How does a small helical protein grip a surface where greasy and charged groups lie side by side? This site, on a DUF4258 domain-containing protein from Ectothiorhodospiraceae, mixes leucines, a proline and other nonpolar residues with aspartates, glutamate and arginine. A binder has to cover the former without stranding the latter away from water.

The target sequence is: MTKDGIGHPLGRGDATRLIHELARNADVTRIFSGHARQRMVERQVHADWVDQVLREGHVDQVRQENGSWRYRVVHVDPWGRTAVVTAIPDPLHLVIVTVTRSE

The starting binder, an 80-residue minibinder, is: NKKKEIKKELKNKIKFLKKGDFEGALRVVKILIEIKKLIKEGIAKEEIKKMLEEIREEFKDKENVVFYIDQMLKVIDKIQ

Nothing here is measured in a lab; every structure and every outcome is computed. The binder meets the target mainly through its second and fourth helices. Each mutant is made from the current lead, the best design so far, and compared with it.

The first mutant combines Val29→Ile and Tyr68→Phe. The binder's Val29, in helix 2, rests against target Leu22 and Pro91, while its Tyr68, in helix 4, touches target Ile6 and hydrogen-bonds to that residue's backbone. Does this pair hurt binding?

Prediction: Yes, badly, and no reliable bound pose emerges. Isoleucine may crowd a snug spot, and phenylalanine lacks the hydroxyl for the hydrogen bond, but either change could be responsible.

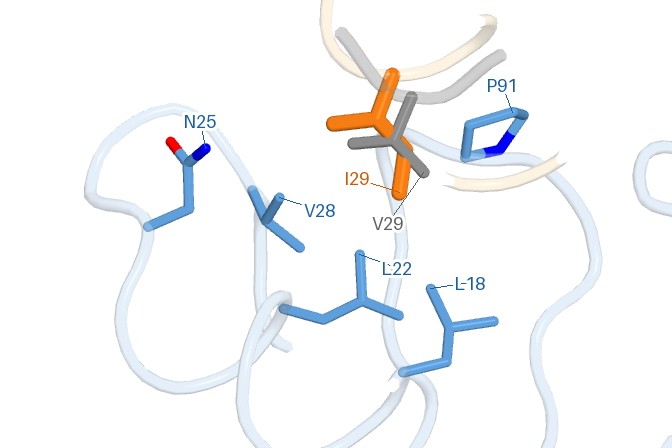
Val29→Ile beside target Leu18, Leu22 and Pro91, with the old side chain in gray, the new one in orange and target residues in blue. Only one of the repeated predictions is pictured each time, with dashes for its possible hydrogen bonds; the discussion ignores those that don't recur across predictions.

The binder's Ile48, in helix 3, has no lasting contact with the target. Does Ile48→Val give better affinity than the current lead has?

Prediction: No, about equal. Valine is also out of contact, so trimming a carbon here probably goes unnoticed at the interface. The lead keeps its isoleucine.

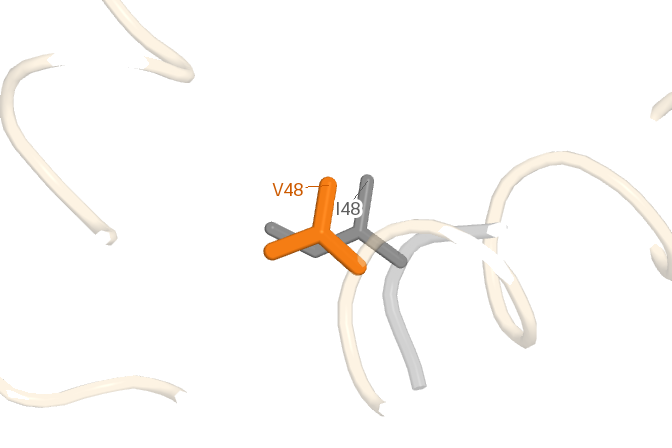
Ile48→Val, with no target residue near enough to draw.

The binder's Lys36, in helix 2, only grazes target Asp27. What is the verdict on Lys36→Thr?

Prediction: Strongly detrimental, with no dependable placement of the binder. So light a contact hardly explains the loss. Threonine may cost a useful attraction to the aspartate, and its branch close to the backbone suits helices poorly.

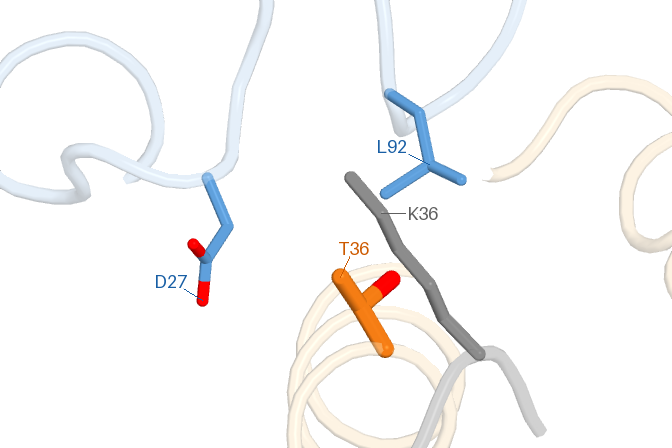
Lys36→Thr near target Asp27 and Leu92.

One turn earlier, the binder's Leu32 lies against Pro91 and Leu92 in a target loop. Does Leu32→Ile weaken binding?

Prediction: Yes, severely, leaving the bound arrangement uncertain. These side chains are isomers, so shape is the likely issue: isoleucine branches at its first carbon, which may put bulk in the wrong place.

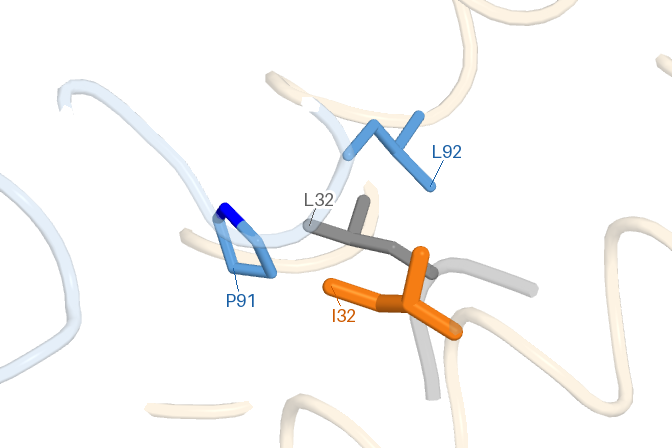
Leu32→Ile beside target Pro91 and Leu92.

In helix 4, the binder's Phe67 sits on target Gly7. Does Phe67→Ile improve on the current lead's affinity?

Prediction: No, affinity is poorer, and no convincing pose is found. Glycine leaves the target's backbone exposed, and a flat ring plausibly covers it better than a branched chain does.

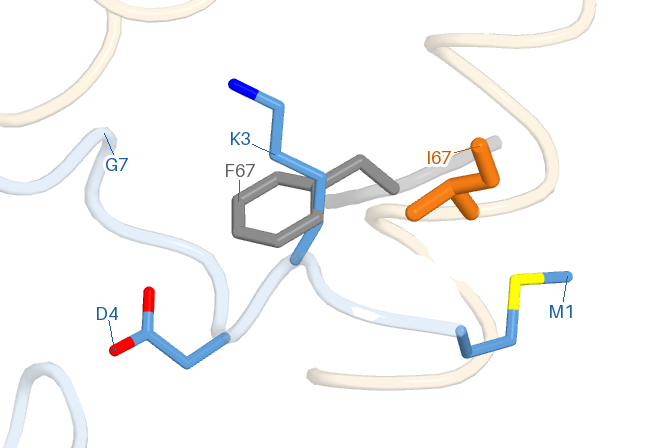
Phe67→Ile near target Met1, Lys3, Asp4 and Gly7.

The next mutant pairs Asp21→Glu with Val29→Trp. The binder's Asp21, in a loop, brushes target Leu10 and Asp14, and its Val29 contacts target Leu22 and Pro91. How does this combination fare?

Prediction: It is very detrimental, and the complex has no trustworthy pose. Tryptophan may be too large for valine's space, although a longer acid near target Asp14 could also contribute.

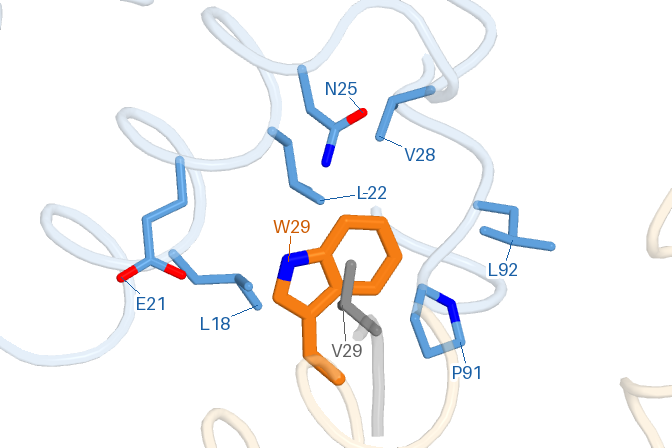
Val29→Trp among target Leu18, Leu22, Val28, Pro91 and Leu92.

Now take Ala25→Leu with Lys30→Arg, both in helix 2. The binder's Ala25 touches target Ile6 and Leu18, whereas its Lys30 makes no consistent contact. Do these substitutions hurt binding?

Prediction: No, they help greatly, and this mutant becomes the current lead. Leu25 contacts target Ile6 but not Leu18, and Arg30 lies against target Glu21, forming a salt bridge.

The pose also shifts. The binder's Glu23 now pairs with target Arg17, its Phe22 reaches target Leu10, and its Ile33 meets target Val28. Contacts from binder Leu26 to target Glu21 and from binder Val28 to target Pro91 disappear, as does the hydrogen bond from Phe22's backbone to target Asp14. Added nonpolar bulk and better charge pairing are both plausible causes, and neither substitution can claim the gain alone.

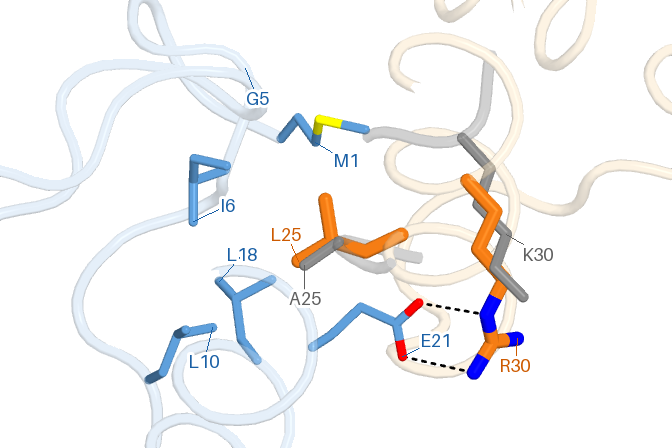
Ala25→Leu and Lys30→Arg with target Ile6, Leu10, Leu18 and Glu21.

In this lead, the binder's Ile33, also in helix 2, touches target Asn25 and Val28. Does Ile33→Met raise affinity?

Prediction: No, it lowers it. Methionine keeps those neighbors and extends to target Glu21 and Leu22, while binder Lys37 loses touch with target Asp27. Reaching more residues need not mean fitting better, perhaps because a flexible chain pays a price for being held still.

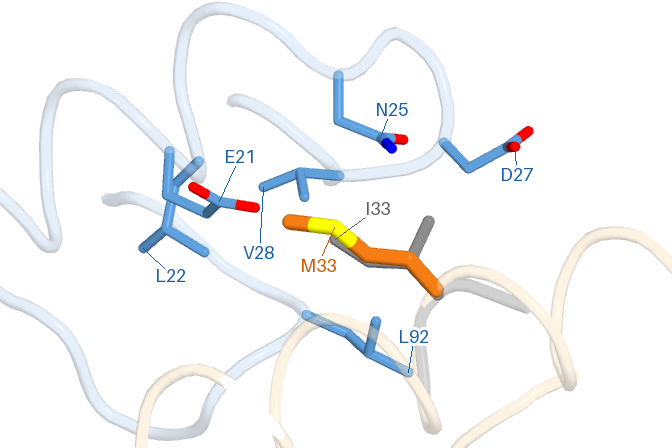
Ile33→Met among target Glu21, Leu22, Asn25 and Val28.

The binder's Leu32 still rests on target Pro91 and Leu92. What is the verdict on Leu32→His?

Prediction: Beneficial, and His32 is carried forward. It touches the same target residues. Elsewhere, binder Leu26 regains target Glu21 and binder Phe67 meets target Gly5, while binder Phe22 leaves target Leu10 and binder Gln71 loses its hydrogen bond to the Gly5 backbone. A flat ring may sit especially well against proline. Like leucine, and unlike isoleucine, histidine is also unbranched at its first carbon.

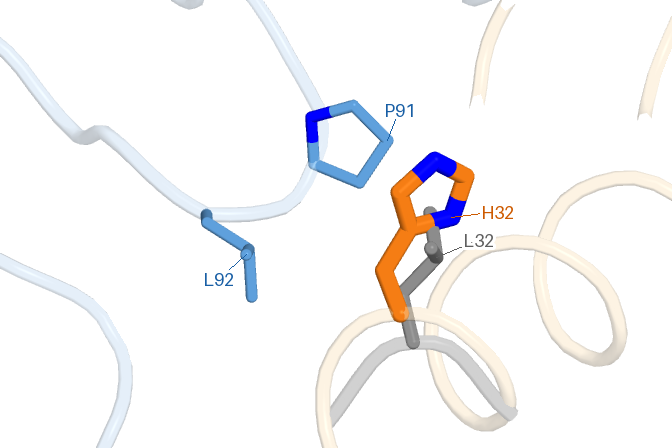
Leu32→His beside target Pro91 and Leu92.

Consider Lys19→Arg together with Glu23→Asp. The binder's loop residue Lys19 skims target Met1, and its Glu23, in helix 2, forms a salt bridge with target Arg17. Does binding suffer?

Prediction: No, it is essentially unchanged, and the lead stays as it is. Arg19 remains marginal and Asp23 keeps the salt bridge, suggesting that charge matters more here than exact length.

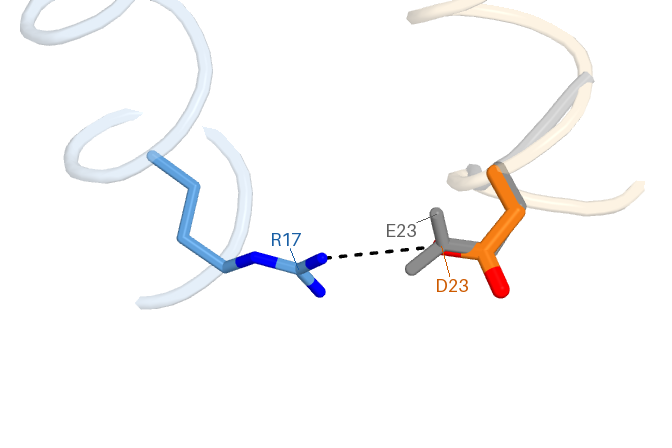
Glu23→Asp opposite target Arg17.

Return to the binder's Ile33, next to target Asn25 and Val28. Does Ile33→Phe give better affinity than the current lead has?

Prediction: Yes, and this mutant takes over as lead. The ring retains both neighbors and adds target Leu22 and Leu92. Binder Lys40 also replaces Lys37 against target Asp27. A broad, rigid side chain seems to join nonpolar parts of the target that neither isoleucine nor methionine spans.

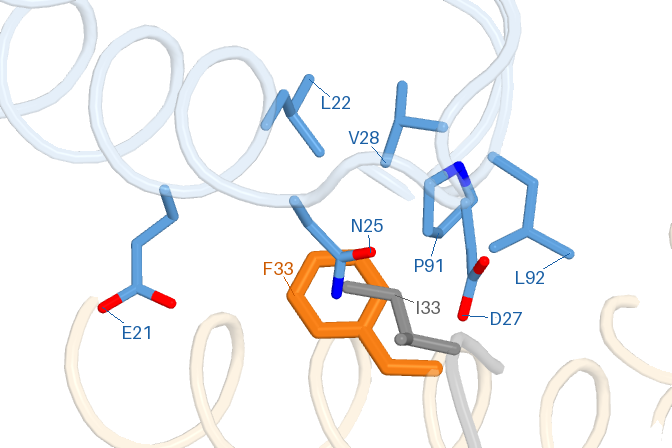
Ile33→Phe among target Leu22, Asn25, Val28 and Leu92.

The binder's Arg27 belongs to helix 2 but makes no persistent contact with the target. What should we expect of Arg27→Ala?

Prediction: It is highly detrimental, with no well-defined bound pose. The interface contacts do not explain this. Arginine might support the binder's own fold or supply a longer-range attraction to the target's acids.

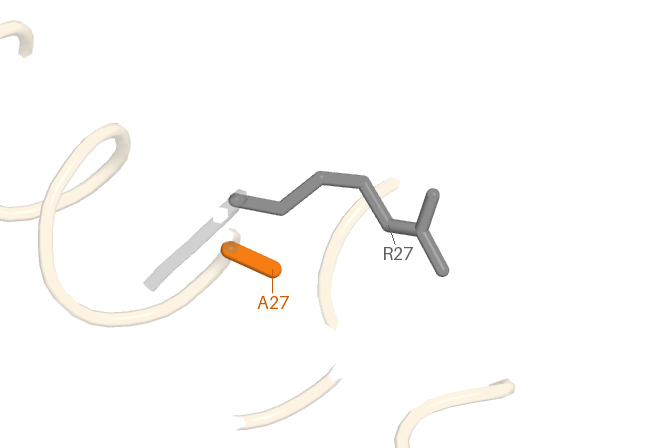
Arg27→Ala, with no target residue within drawing distance.

The binder's Phe33 now touches target Leu22, Asn25, Val28 and Leu92. Does Phe33→Met hurt binding?

Prediction: Yes, it does. Methionine picks up target Glu21 but gives up Leu92, and binder Gln71 loses a hydrogen bond to the backbone of target Lys3. This supports the inference that a rigid ring reaching Leu92 suits the spot better than a flexible chain.

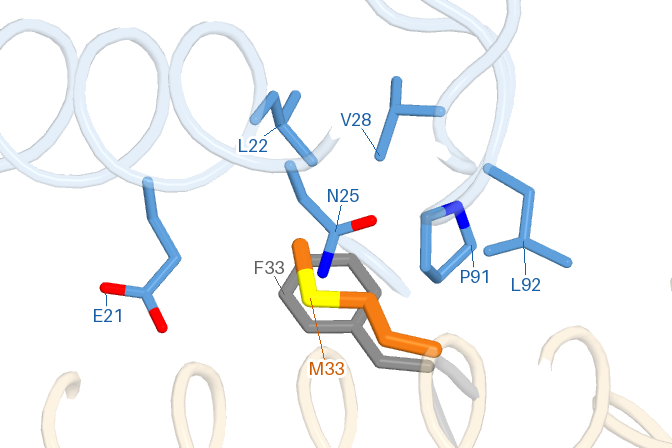
Phe33→Met among target Glu21, Leu22, Val28 and Leu92.

In the current lead, the binder's Val29 sits between target Leu18 and Pro91. Does Val29→Leu bring higher affinity?

Prediction: No, far lower, and the binder finds no convincing position. This time the change at position 29 stands alone. Together with the isoleucine and tryptophan mutants, each of which carries a second substitution, it suggests little room for anything larger than valine.

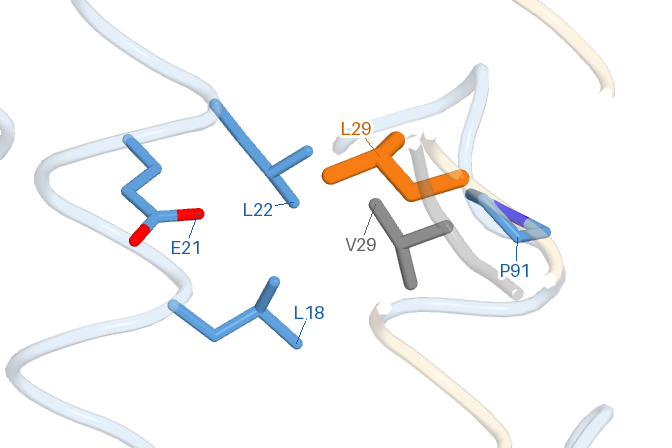
Val29→Leu beside target Leu18, Leu22 and Pro91.

Further along helix 2, the binder's Lys40 lies against target Asp27 and forms a salt bridge with it. What is the verdict on Lys40→Met?

Prediction: Neutral, so lysine stays. Methionine loses the bridge and scarcely meets the aspartate. An ion pair at the rim may be worth little when water can satisfy both partners, and binder Lys36 is nearby as well.

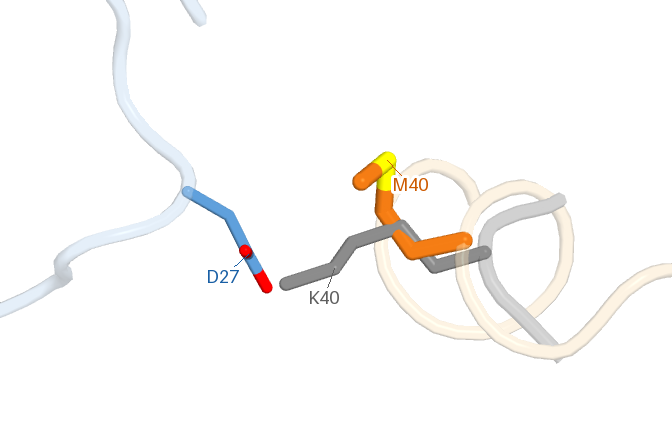
Lys40→Met near target Asp27.

Another mutant joins Leu26→Tyr and Lys36→Ala in helix 2. The binder's Leu26 contacts target Glu21. Its Lys36 by now lies along target Asp27 and Leu92 and hydrogen-bonds to the Asp27 backbone. Does this pair impair binding?

Prediction: Yes, greatly. Tyr26 keeps the contact with Glu21 and adds a hydrogen bond to it, while Ala36 keeps its neighbors but loses the backbone bond. Binder Phe22 also parts from target Leu18, and binder Lys40 no longer nestles against Asp27. Losing Lys36 is a reasonable suspect given the threonine result, but the bulkier tyrosine could also disturb the fit.

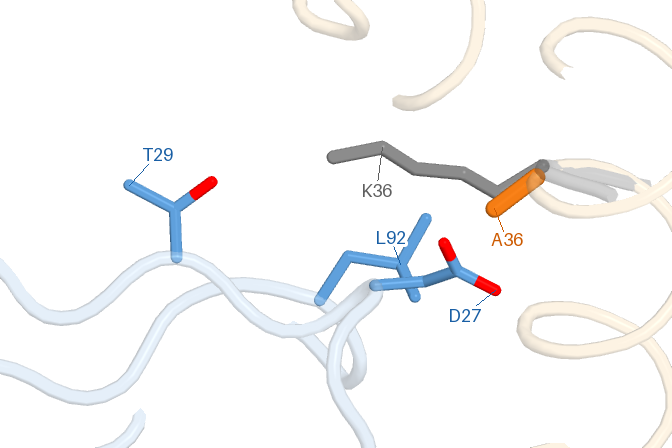
Lys36→Ala near target Asp27, Thr29 and Leu92.

In helix 4, take Phe67→Asn with Lys78→Arg. The binder's Phe67 covers target Gly5, and its Lys78 forms a salt bridge with target Asp90 while touching His93. Does this mutant beat the current lead's affinity?

Prediction: No, it falls far short and has no reliable pose. Removing the ring fits the earlier loss with isoleucine at position 67. Arginine preserves the charge at position 78 but changes its geometry, so its share of the damage is unknown.

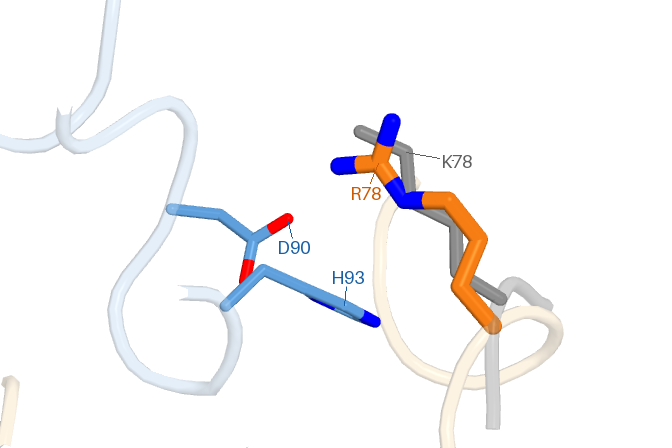
Lys78→Arg, laid onto the earlier design's pose, beside target Asp90 and His93.

The best design overall carries Ala25→Leu, Lys30→Arg, Leu32→His and Ile33→Phe. It is predicted to bind far better than the starting binder, with a confidently modelled interface.

Its sequence is: NKKKEIKKELKNKIKFLKKGDFEGLLRVVRIHFEIKKLIKEGIAKEEIKKMLEEIREEFKDKENVVFYIDQMLKVIDKIQ

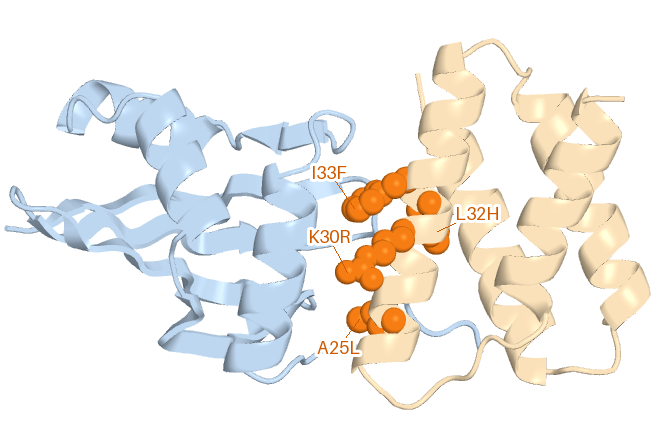
The whole final complex, with the target in pale blue, the binder in pale orange and side chains that differ from the start as orange spheres.

What, then, does this target want? The predictions favor a closely fitted helix 2, with a small valine at binder position 29 between target Leu18 and Pro91, histidine at 32 against Pro91 and Leu92, and phenylalanine at 33 spanning Leu22, Val28 and Leu92. The binder's Phe22 and Leu25 extend the nonpolar cover to target Leu18 and Ile6. In helix 4, a ring at 67 is favored over the target's glycine-containing loop.

Around this center, the preferred design matches charges: an acid at binder position 23 for target Arg17, arginine at 30 for Glu21, and lysines at 36 and 78 for Asp27 and Asp90. The evidence for Leu25 and Arg30 is joint, and Lys78 is never changed alone. Binder positions 40 and 48 tolerate the substitutions tried.

The predictions argue against enlarging binder position 29, placing isoleucine at 32 or methionine at 33, shortening Lys36 and removing the ring at 67. They also favor keeping the binder's Arg27, even though it has no steady contact with the target.